An exposed methionine, carried on a helix, was the most distinctive residue of the site on the target, a putative bacterial pterin-4-alpha-carbinolamine dehydratase. With nearby leucines it formed a nonpolar patch bordered by lysines and glutamates.

Target sequence: MENKLLSSQEIQELRKSLPTWEEAEGKLVKRFKFTNFIEAFGFMTKIAIISESLSHHPEWTNIYSEVIIRLSTHDMGGITMLDYKLAKAIDAIKYE

Starting minibinder, 64 residues: MYKFGEYYYEVEVLDVEDENGNPRRLIPIFAYRIDKNGRKREDAFLYKDVTEEEAIEKMKKELQ

Predicted structure:
């Protein structure tokens, strides 16, 4: 994988395009809340499909109707352009 | 979506501000090819403060 670690400045600038994502502990983090568990799990299934197509997968937590997504590139020890791409793709998912 | 040799690529142009409010232009480019086994091979690039055309030319040189 030829993705390079993003610098702190690059992350800060790119996050202008991801205004609902936070940076925490070297990761891009976003919390999603749904009406119920089935909607939360359905959302995770859509993310799974996207993640497979990118060969890049999130760290995530689901508690009831809440999903917390944490993106980083473990092999690189930080955030890369693939994390950015996955975050953009997740934001594009339509859900009700 | 554009094509270069065996690659397909997408270009994004982001006009943002740095920490001091100064304008910055970021140009992410995601390029991929499908290898002989049907597997997607993707490269990701980030160019700064150049024109879109300059970023694409830089990406093409790196893919060579």
């Amino acid at each position: 994988m030829e993705n390079k670690l993003l610098s702190s400045q690059e992350i800060q600038e790119l996050r202008k395009s991801l205004p609902t994502w936070e940076e925490a502990e070297g990761k891009l983090v976003k919390r999603f809340k749904f009406t119920n568990f089935i909607e939360a799990f359905g959302f995770m299934t859509k993310i799974a499909i996207i993640s497979e197509s990118l060969s890049h997968h999130p760290e995530w937590t689901n508690i009831y109707s809440e999903v917390i997504i944490r993106l980083s590139t473990h092999d690189m020890g930080g955030i890369t352009m693939l994390d950015y791409k996955l975050a953009k793709a997740i934001d594009a998912i339509k859900y009700e | 979506m554009y094509k270069f040799g065996e690659y397909y690529y997408e270009v994004e142009v982001l006009d943002v501000e740095d920490e001091n409010g100064n304008p910055r232009r970021l140009i992410p480019i995601f390029a991929y090819r499908i290898d002989k086994n049907g597997r997607k091979r993707e490269d990701a690039f980030l160019y700064k403060d150049v024109t879109e055309e300059e970023a694409i030319e830089k990406m093409k040189k790196e893919l060579q």

Every statement about binding came from a predicted score for the interface, and the structures too were computed, not measured.

At the start, binder P28 and F30 on strand 4 and A44 and L46 on strand 5 gathered around that methionine, target M81. Binder E12, R24, E42 and K48 formed salt bridges with target K88, E13, K85 and E10, respectively. Each candidate was made by swapping residues in the incumbent, the best binder so far, and was then compared with it.

## Candidate 1

The swap of L to A at position 46 ranked worse and was dropped. From strand 5, the leucine had rested against target E10, L14 and M81. The alanine variant could not be placed reliably, but a methyl group was probably too short to reach across that patch.

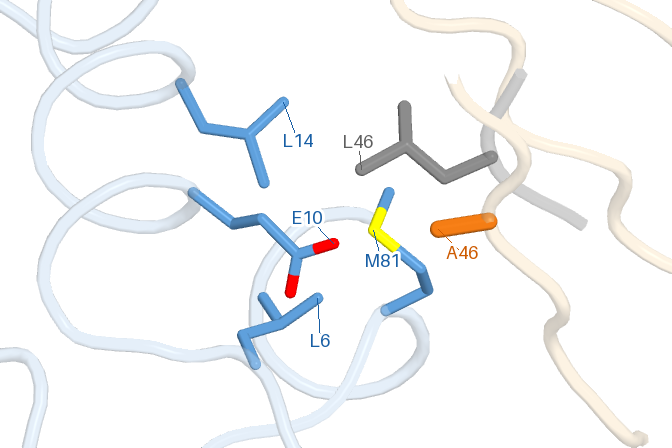
L to A at position 46, with the old side chain in gray, the new one in orange and target L6, E10, L14 and M81 in blue. In every panel, a dashed line is a polar contact in that particular model; the text goes by what most predictions agree on, which may be fewer bonds.

## Candidate 2

With K to P at position 48, the candidate scored above the incumbent and replaced it. The strand 5 lysine had formed a salt bridge with target E10, which proline only grazed. Elsewhere, binder K40 gained a hydrogen bond to the backbone of target S53, binder E42 met target L82, and binder D43 paired with target K4. Binder E12 lost target Y84 and K88, and binder V16 lost target K16. The benefit may have come from this resettling of the interface.

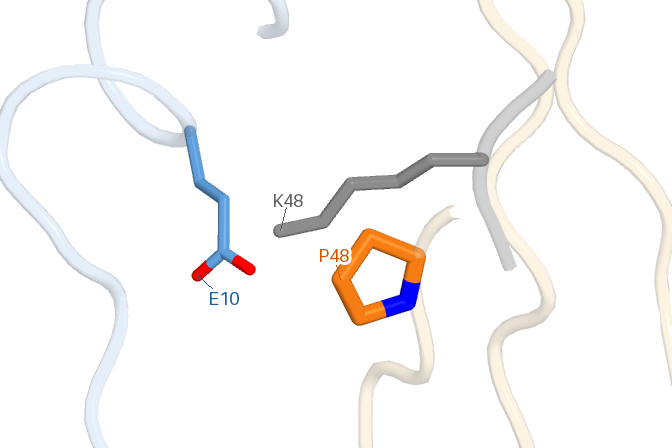
K to P at position 48, beside target E10.

## Candidate 3

The predicted effect of K to F at position 40 was strongly negative. This strand 5 lysine had donated a hydrogen bond to the backbone of target S53. The variant gave no dependable model, though a phenyl ring could not have made that bond and may have suited the polar surroundings poorly.

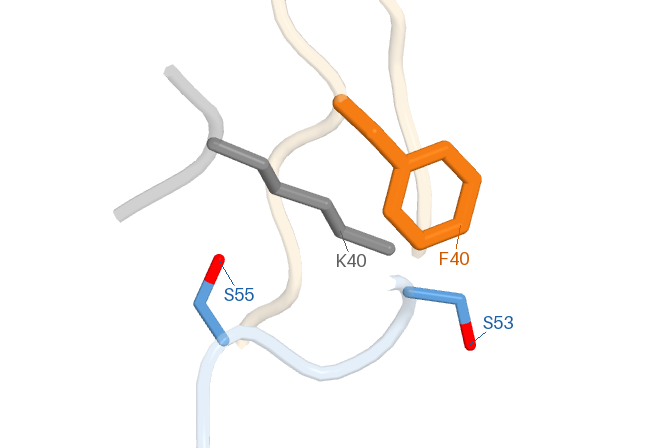
K to F at position 40, with target S53 and S55.

## Candidate 4

Swapping F to H at position 45 put the candidate far behind in the prediction. The phenylalanine, on strand 5, had lain against target K4, and with histidine the binder's placement became uncertain. A smaller, more polar ring plausibly made a poorer cover for the lysine's hydrocarbon stem.

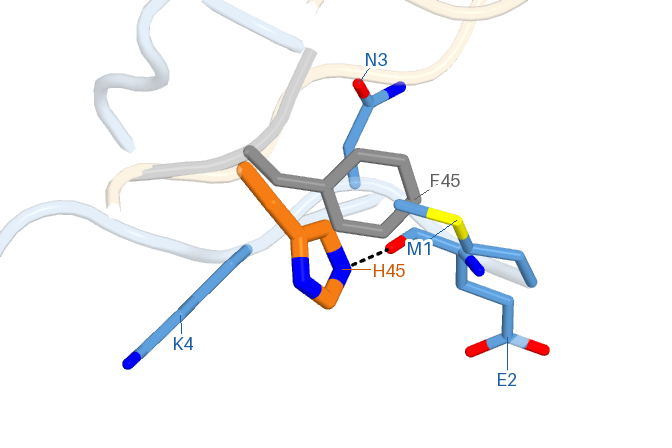
F to H at position 45, near target M1, E2, N3 and K4.

## Candidate 5

Two swaps, P to I at position 28 and E to R at position 42, together ranked far worse. Binder P28 had touched target M81, while binder E42 had contacted target L82 and paired with K85. No clear binding arrangement emerged. Arginine may have repelled that lysine, or isoleucine may have crowded the methionine, but their effects could not be separated.

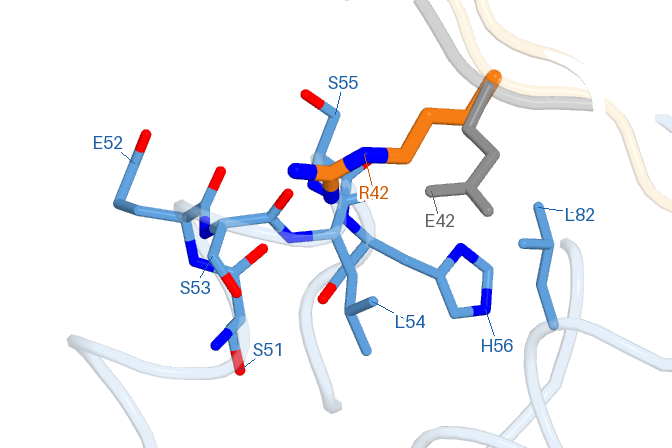
E to R at position 42, overlaid on the earlier design's pose, with target residues including S53, L54, S55 and L82.

## Candidate 6

A candidate carrying K to Q at position 40 was predicted to bind much more weakly. The incumbent's lysine had bonded to the backbone of target S53, whereas the new contacts were uncertain. Glutamine can also donate hydrogen bonds, so the result suggested that lysine's reach or charge mattered beyond polarity alone.

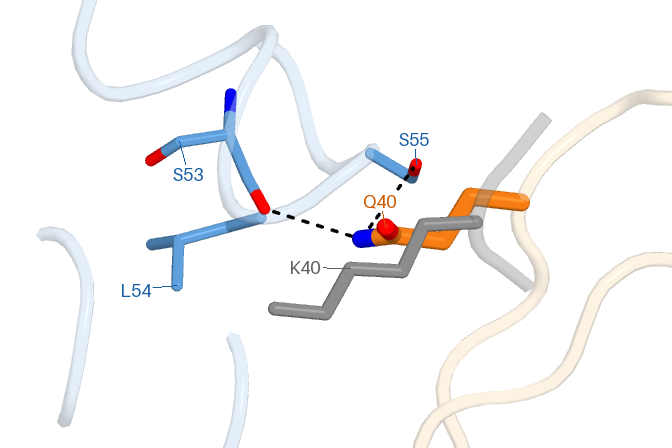
K to Q at position 40, with target S53, L54 and S55.

## Candidate 7

The swap of E to Y at position 42 scored far below the incumbent. The strand 5 glutamate had sat against target L82 and offset the charge of K85. With tyrosine the complex was poorly defined, perhaps because a bulky neutral ring had replaced a compact acid.

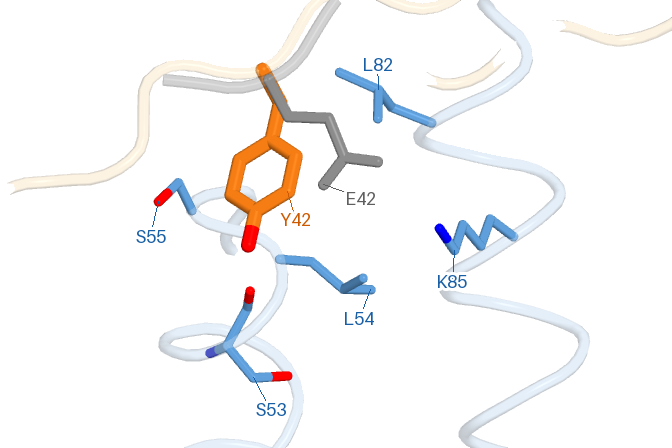
E to Y at position 42, overlaid on the earlier design's pose, with target S53, L54, S55, L82 and K85.

## Candidate 8

For F to W at position 45 the predicted effect was positive, and the swap was carried forward alongside P48. Phenylalanine had contacted target K4, and tryptophan covered N3 as well. Binder E42 also gained contact with target S55, while binder K40 lost its bond to target S53. Taken with the histidine result, this suggested that the target's N-terminal loop favored a broad aromatic face.

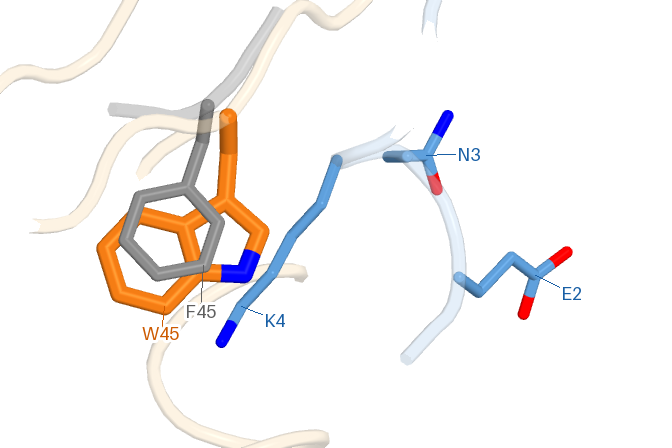
F to W at position 45, beside target E2, N3 and K4.

## Candidate 9

Repeated on the new incumbent, E to Y at position 42 again ranked far worse. By then the glutamate lay among target L54, S55 and L82, and the tyrosine variant had no trustworthy placement. The ring may have been too large for that niche.

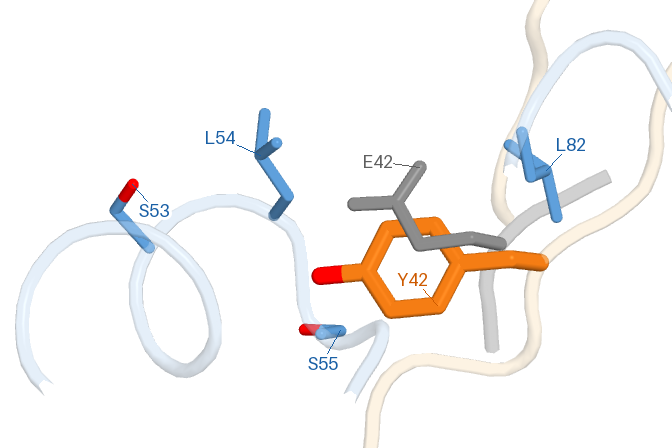
E to Y at position 42, overlaid on the earlier design's pose, with target S53, L54, S55 and L82.

## Candidate 10

Combining R to L at position 24 with L to Q at position 26 had a large negative predicted effect. On strand 4, the arginine had formed a salt bridge with target E13 and the leucine had leaned on target L14. The new contacts were unresolved. Losing either the charge pair or the nonpolar contact could have been responsible.

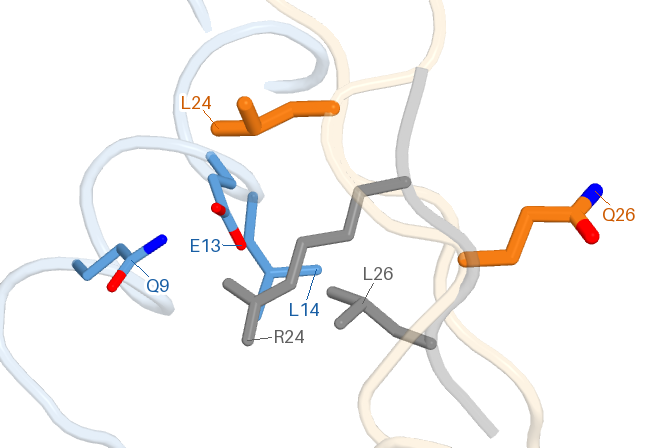
R to L at position 24 and L to Q at position 26, overlaid on the earlier design's pose, with target Q9, E13 and L14.

## Candidate 11

The swap of R to H at position 24 scored about level with the incumbent and was not kept. Histidine stayed against target E13 and replaced the salt bridge with a hydrogen bond. A polar partner for that glutamate therefore seemed sufficient, even without a full positive charge.

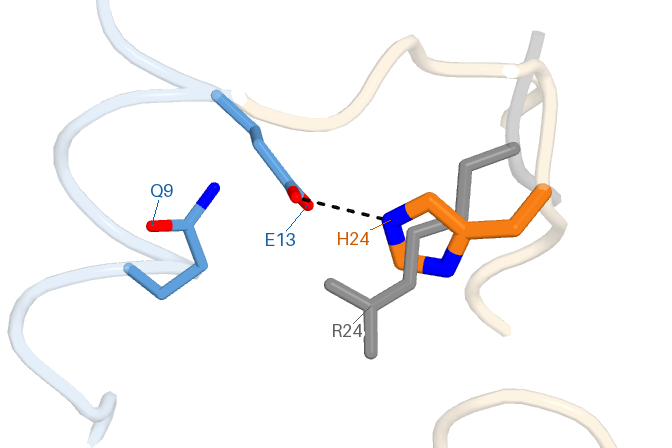
R to H at position 24, with target Q9 and E13.

## Candidate 12

With A to K at position 44 and E to R at position 62, the candidate came out far behind in the prediction. The strand 5 alanine had nestled against target M81 and L82, and the helix 1 glutamate had touched target M1. The variant's position on the target was uncertain. A long, charged side chain in the nonpolar patch was a plausible cause, although neither swap was tested alone.

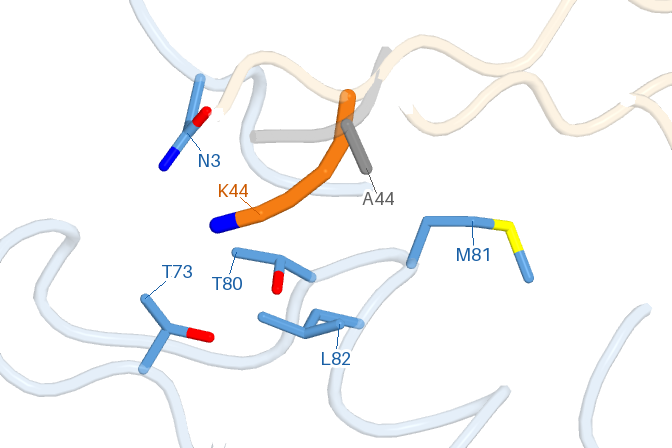
A to K at position 44, with target N3, T73, T80, M81 and L82.

## Candidate 13

The ranking was essentially unchanged by F to Y at position 30, so the incumbent stayed. Both rings, projecting from strand 4, contacted target M81 and K85. The added hydroxyl was apparently tolerated without contributing much.

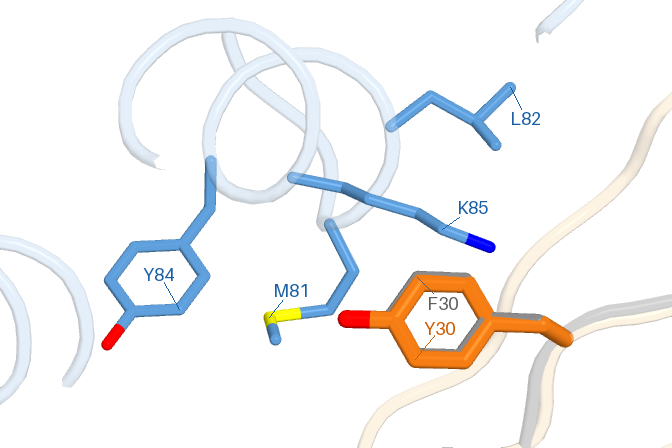
F to Y at position 30, with target M81, L82, Y84 and K85.

## Candidate 14

The pairing of L to Y at position 26 and E to L at position 42 scored far below the incumbent. Binder L26 had met target L14, and binder E42 had met target L54, S55 and L82. No reliable complex was obtained. Extra bulk at position 26, loss of the acid at position 42, or both may have been at fault.

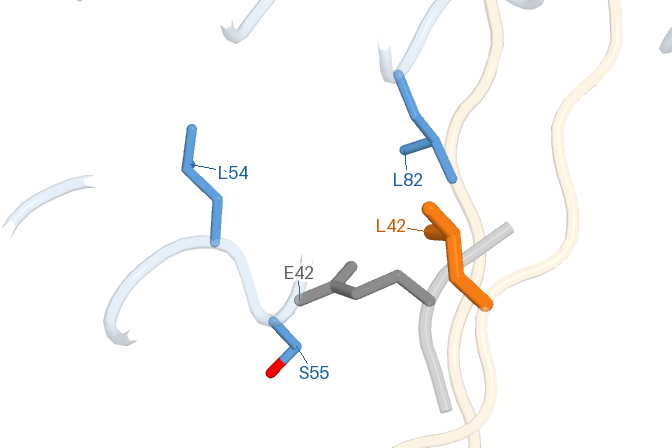
E to L at position 42, overlaid on the earlier design's pose, with target L54, S55 and L82.

## Candidate 15

After F to H at position 30, the design was predicted to bind far more weakly. Phenylalanine had covered target M81 and K85, while histidine's contacts could not be established. Since tyrosine had been tolerated, this surface probably needed a larger, less polar ring than imidazole.

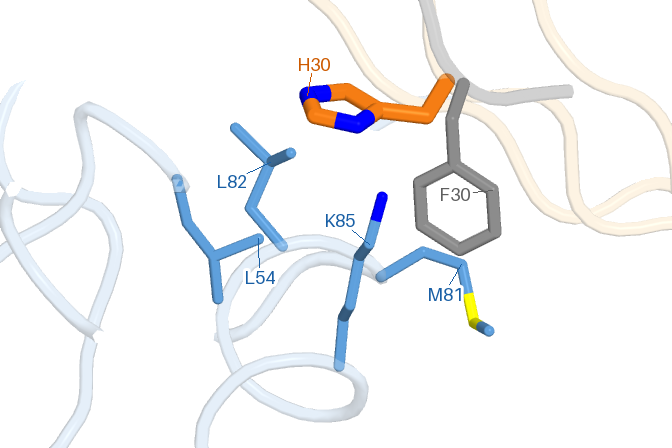
F to H at position 30, overlaid on the earlier design's pose, with target L54, M81, L82 and K85.

## Candidate 16

The swap of E to W at position 42 ranked far worse. Glutamate had fitted against target L54, S55 and L82, but the tryptophan variant found no convincing orientation. Every replacement tried here had removed the negative charge and added bulk or branching, so either property could have mattered.

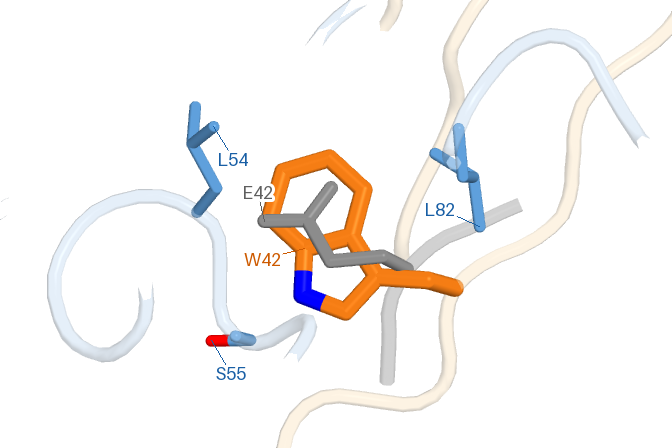
E to W at position 42, overlaid on the earlier design's pose, with target L54, S55 and L82.

## Candidate 17

Together, D to N at position 18 and E to S at position 62 came out ahead in the prediction, and both were kept. On strand 3, binder D18 had made a backbone hydrogen bond with target K16, whereas asparagine only brushed target Q9, E13 and K16. On helix 1, serine retained little of the glutamate's contact with target M1. These lighter contacts did not explain the gain, and neither swap could be credited alone.

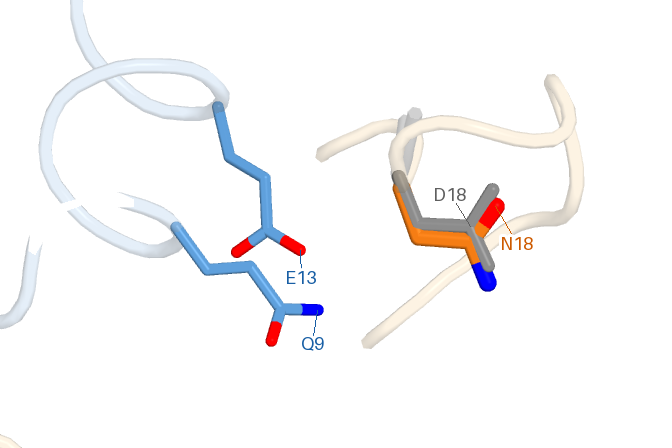
D to N at position 18, with target Q9 and E13.

## Candidate 18

The predicted effect of K to A at position 40 was negative, and lysine was retained. In this incumbent it had regained its hydrogen bond to the backbone of target S53. Alanine instead bonded through its own backbone to target S55, which apparently did not make up for the long, charged side chain.

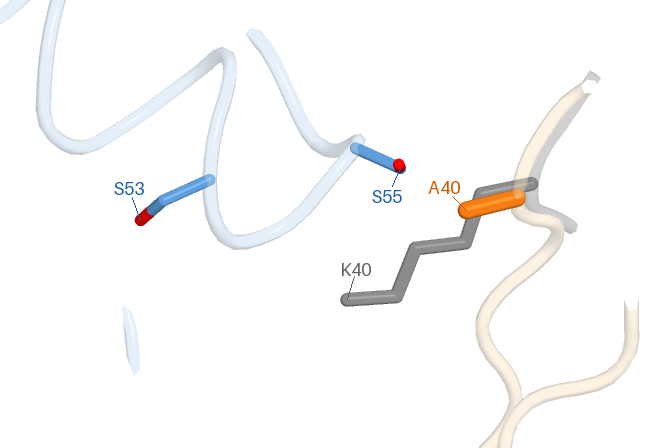
K to A at position 40, with target S53 and S55.

## The resulting design

Candidate 17 was the best overall and ranked far better than the start, with a confidently predicted interface. It carried D to N at position 18, F to W at position 45, K to P at position 48 and E to S at position 62.

Final sequence: MYKFGEYYYEVEVLDVENENGNPRRLIPIFAYRIDKNGRKREDAWLYPDVTEEEAIEKMKKSLQ

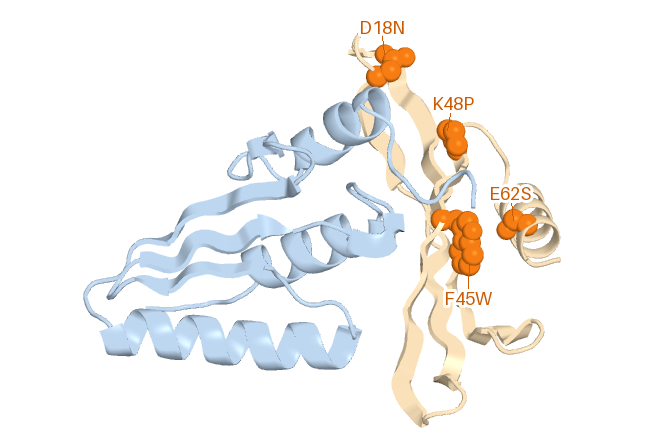
The whole final complex, with the target in pale blue, the binder in pale orange and side chains that differed from the start as orange spheres.

The predictions favored a nonpolar center on strands 4 and 5, with binder P28, F30, A44 and L46 around target M81, and binder L26 against target L14. Position 30 accepted phenylalanine or tyrosine. Position 46 preferred leucine to alanine, and its backbone bonded to target N3. Position 45 did best with tryptophan across target N3 and K4, beside the salt bridge from binder D43 to that lysine.

At the rim, the predictions favored lysine at position 40 near target S53, glutamate at position 42 against target L54, S55 and L82, and arginine or histidine at position 24 facing target E13. Proline at position 48 was preferred despite the loss of a salt bridge, and N18 with S62 was favored as a pair. The swaps to avoid, by prediction, were histidine at positions 30 or 45, alanine at 46, large rings at 42, and phenylalanine, glutamine or alanine at 40. Evidence for leaving positions 26, 28 and 44 unchanged was less direct, because they were altered only in combination with other swaps.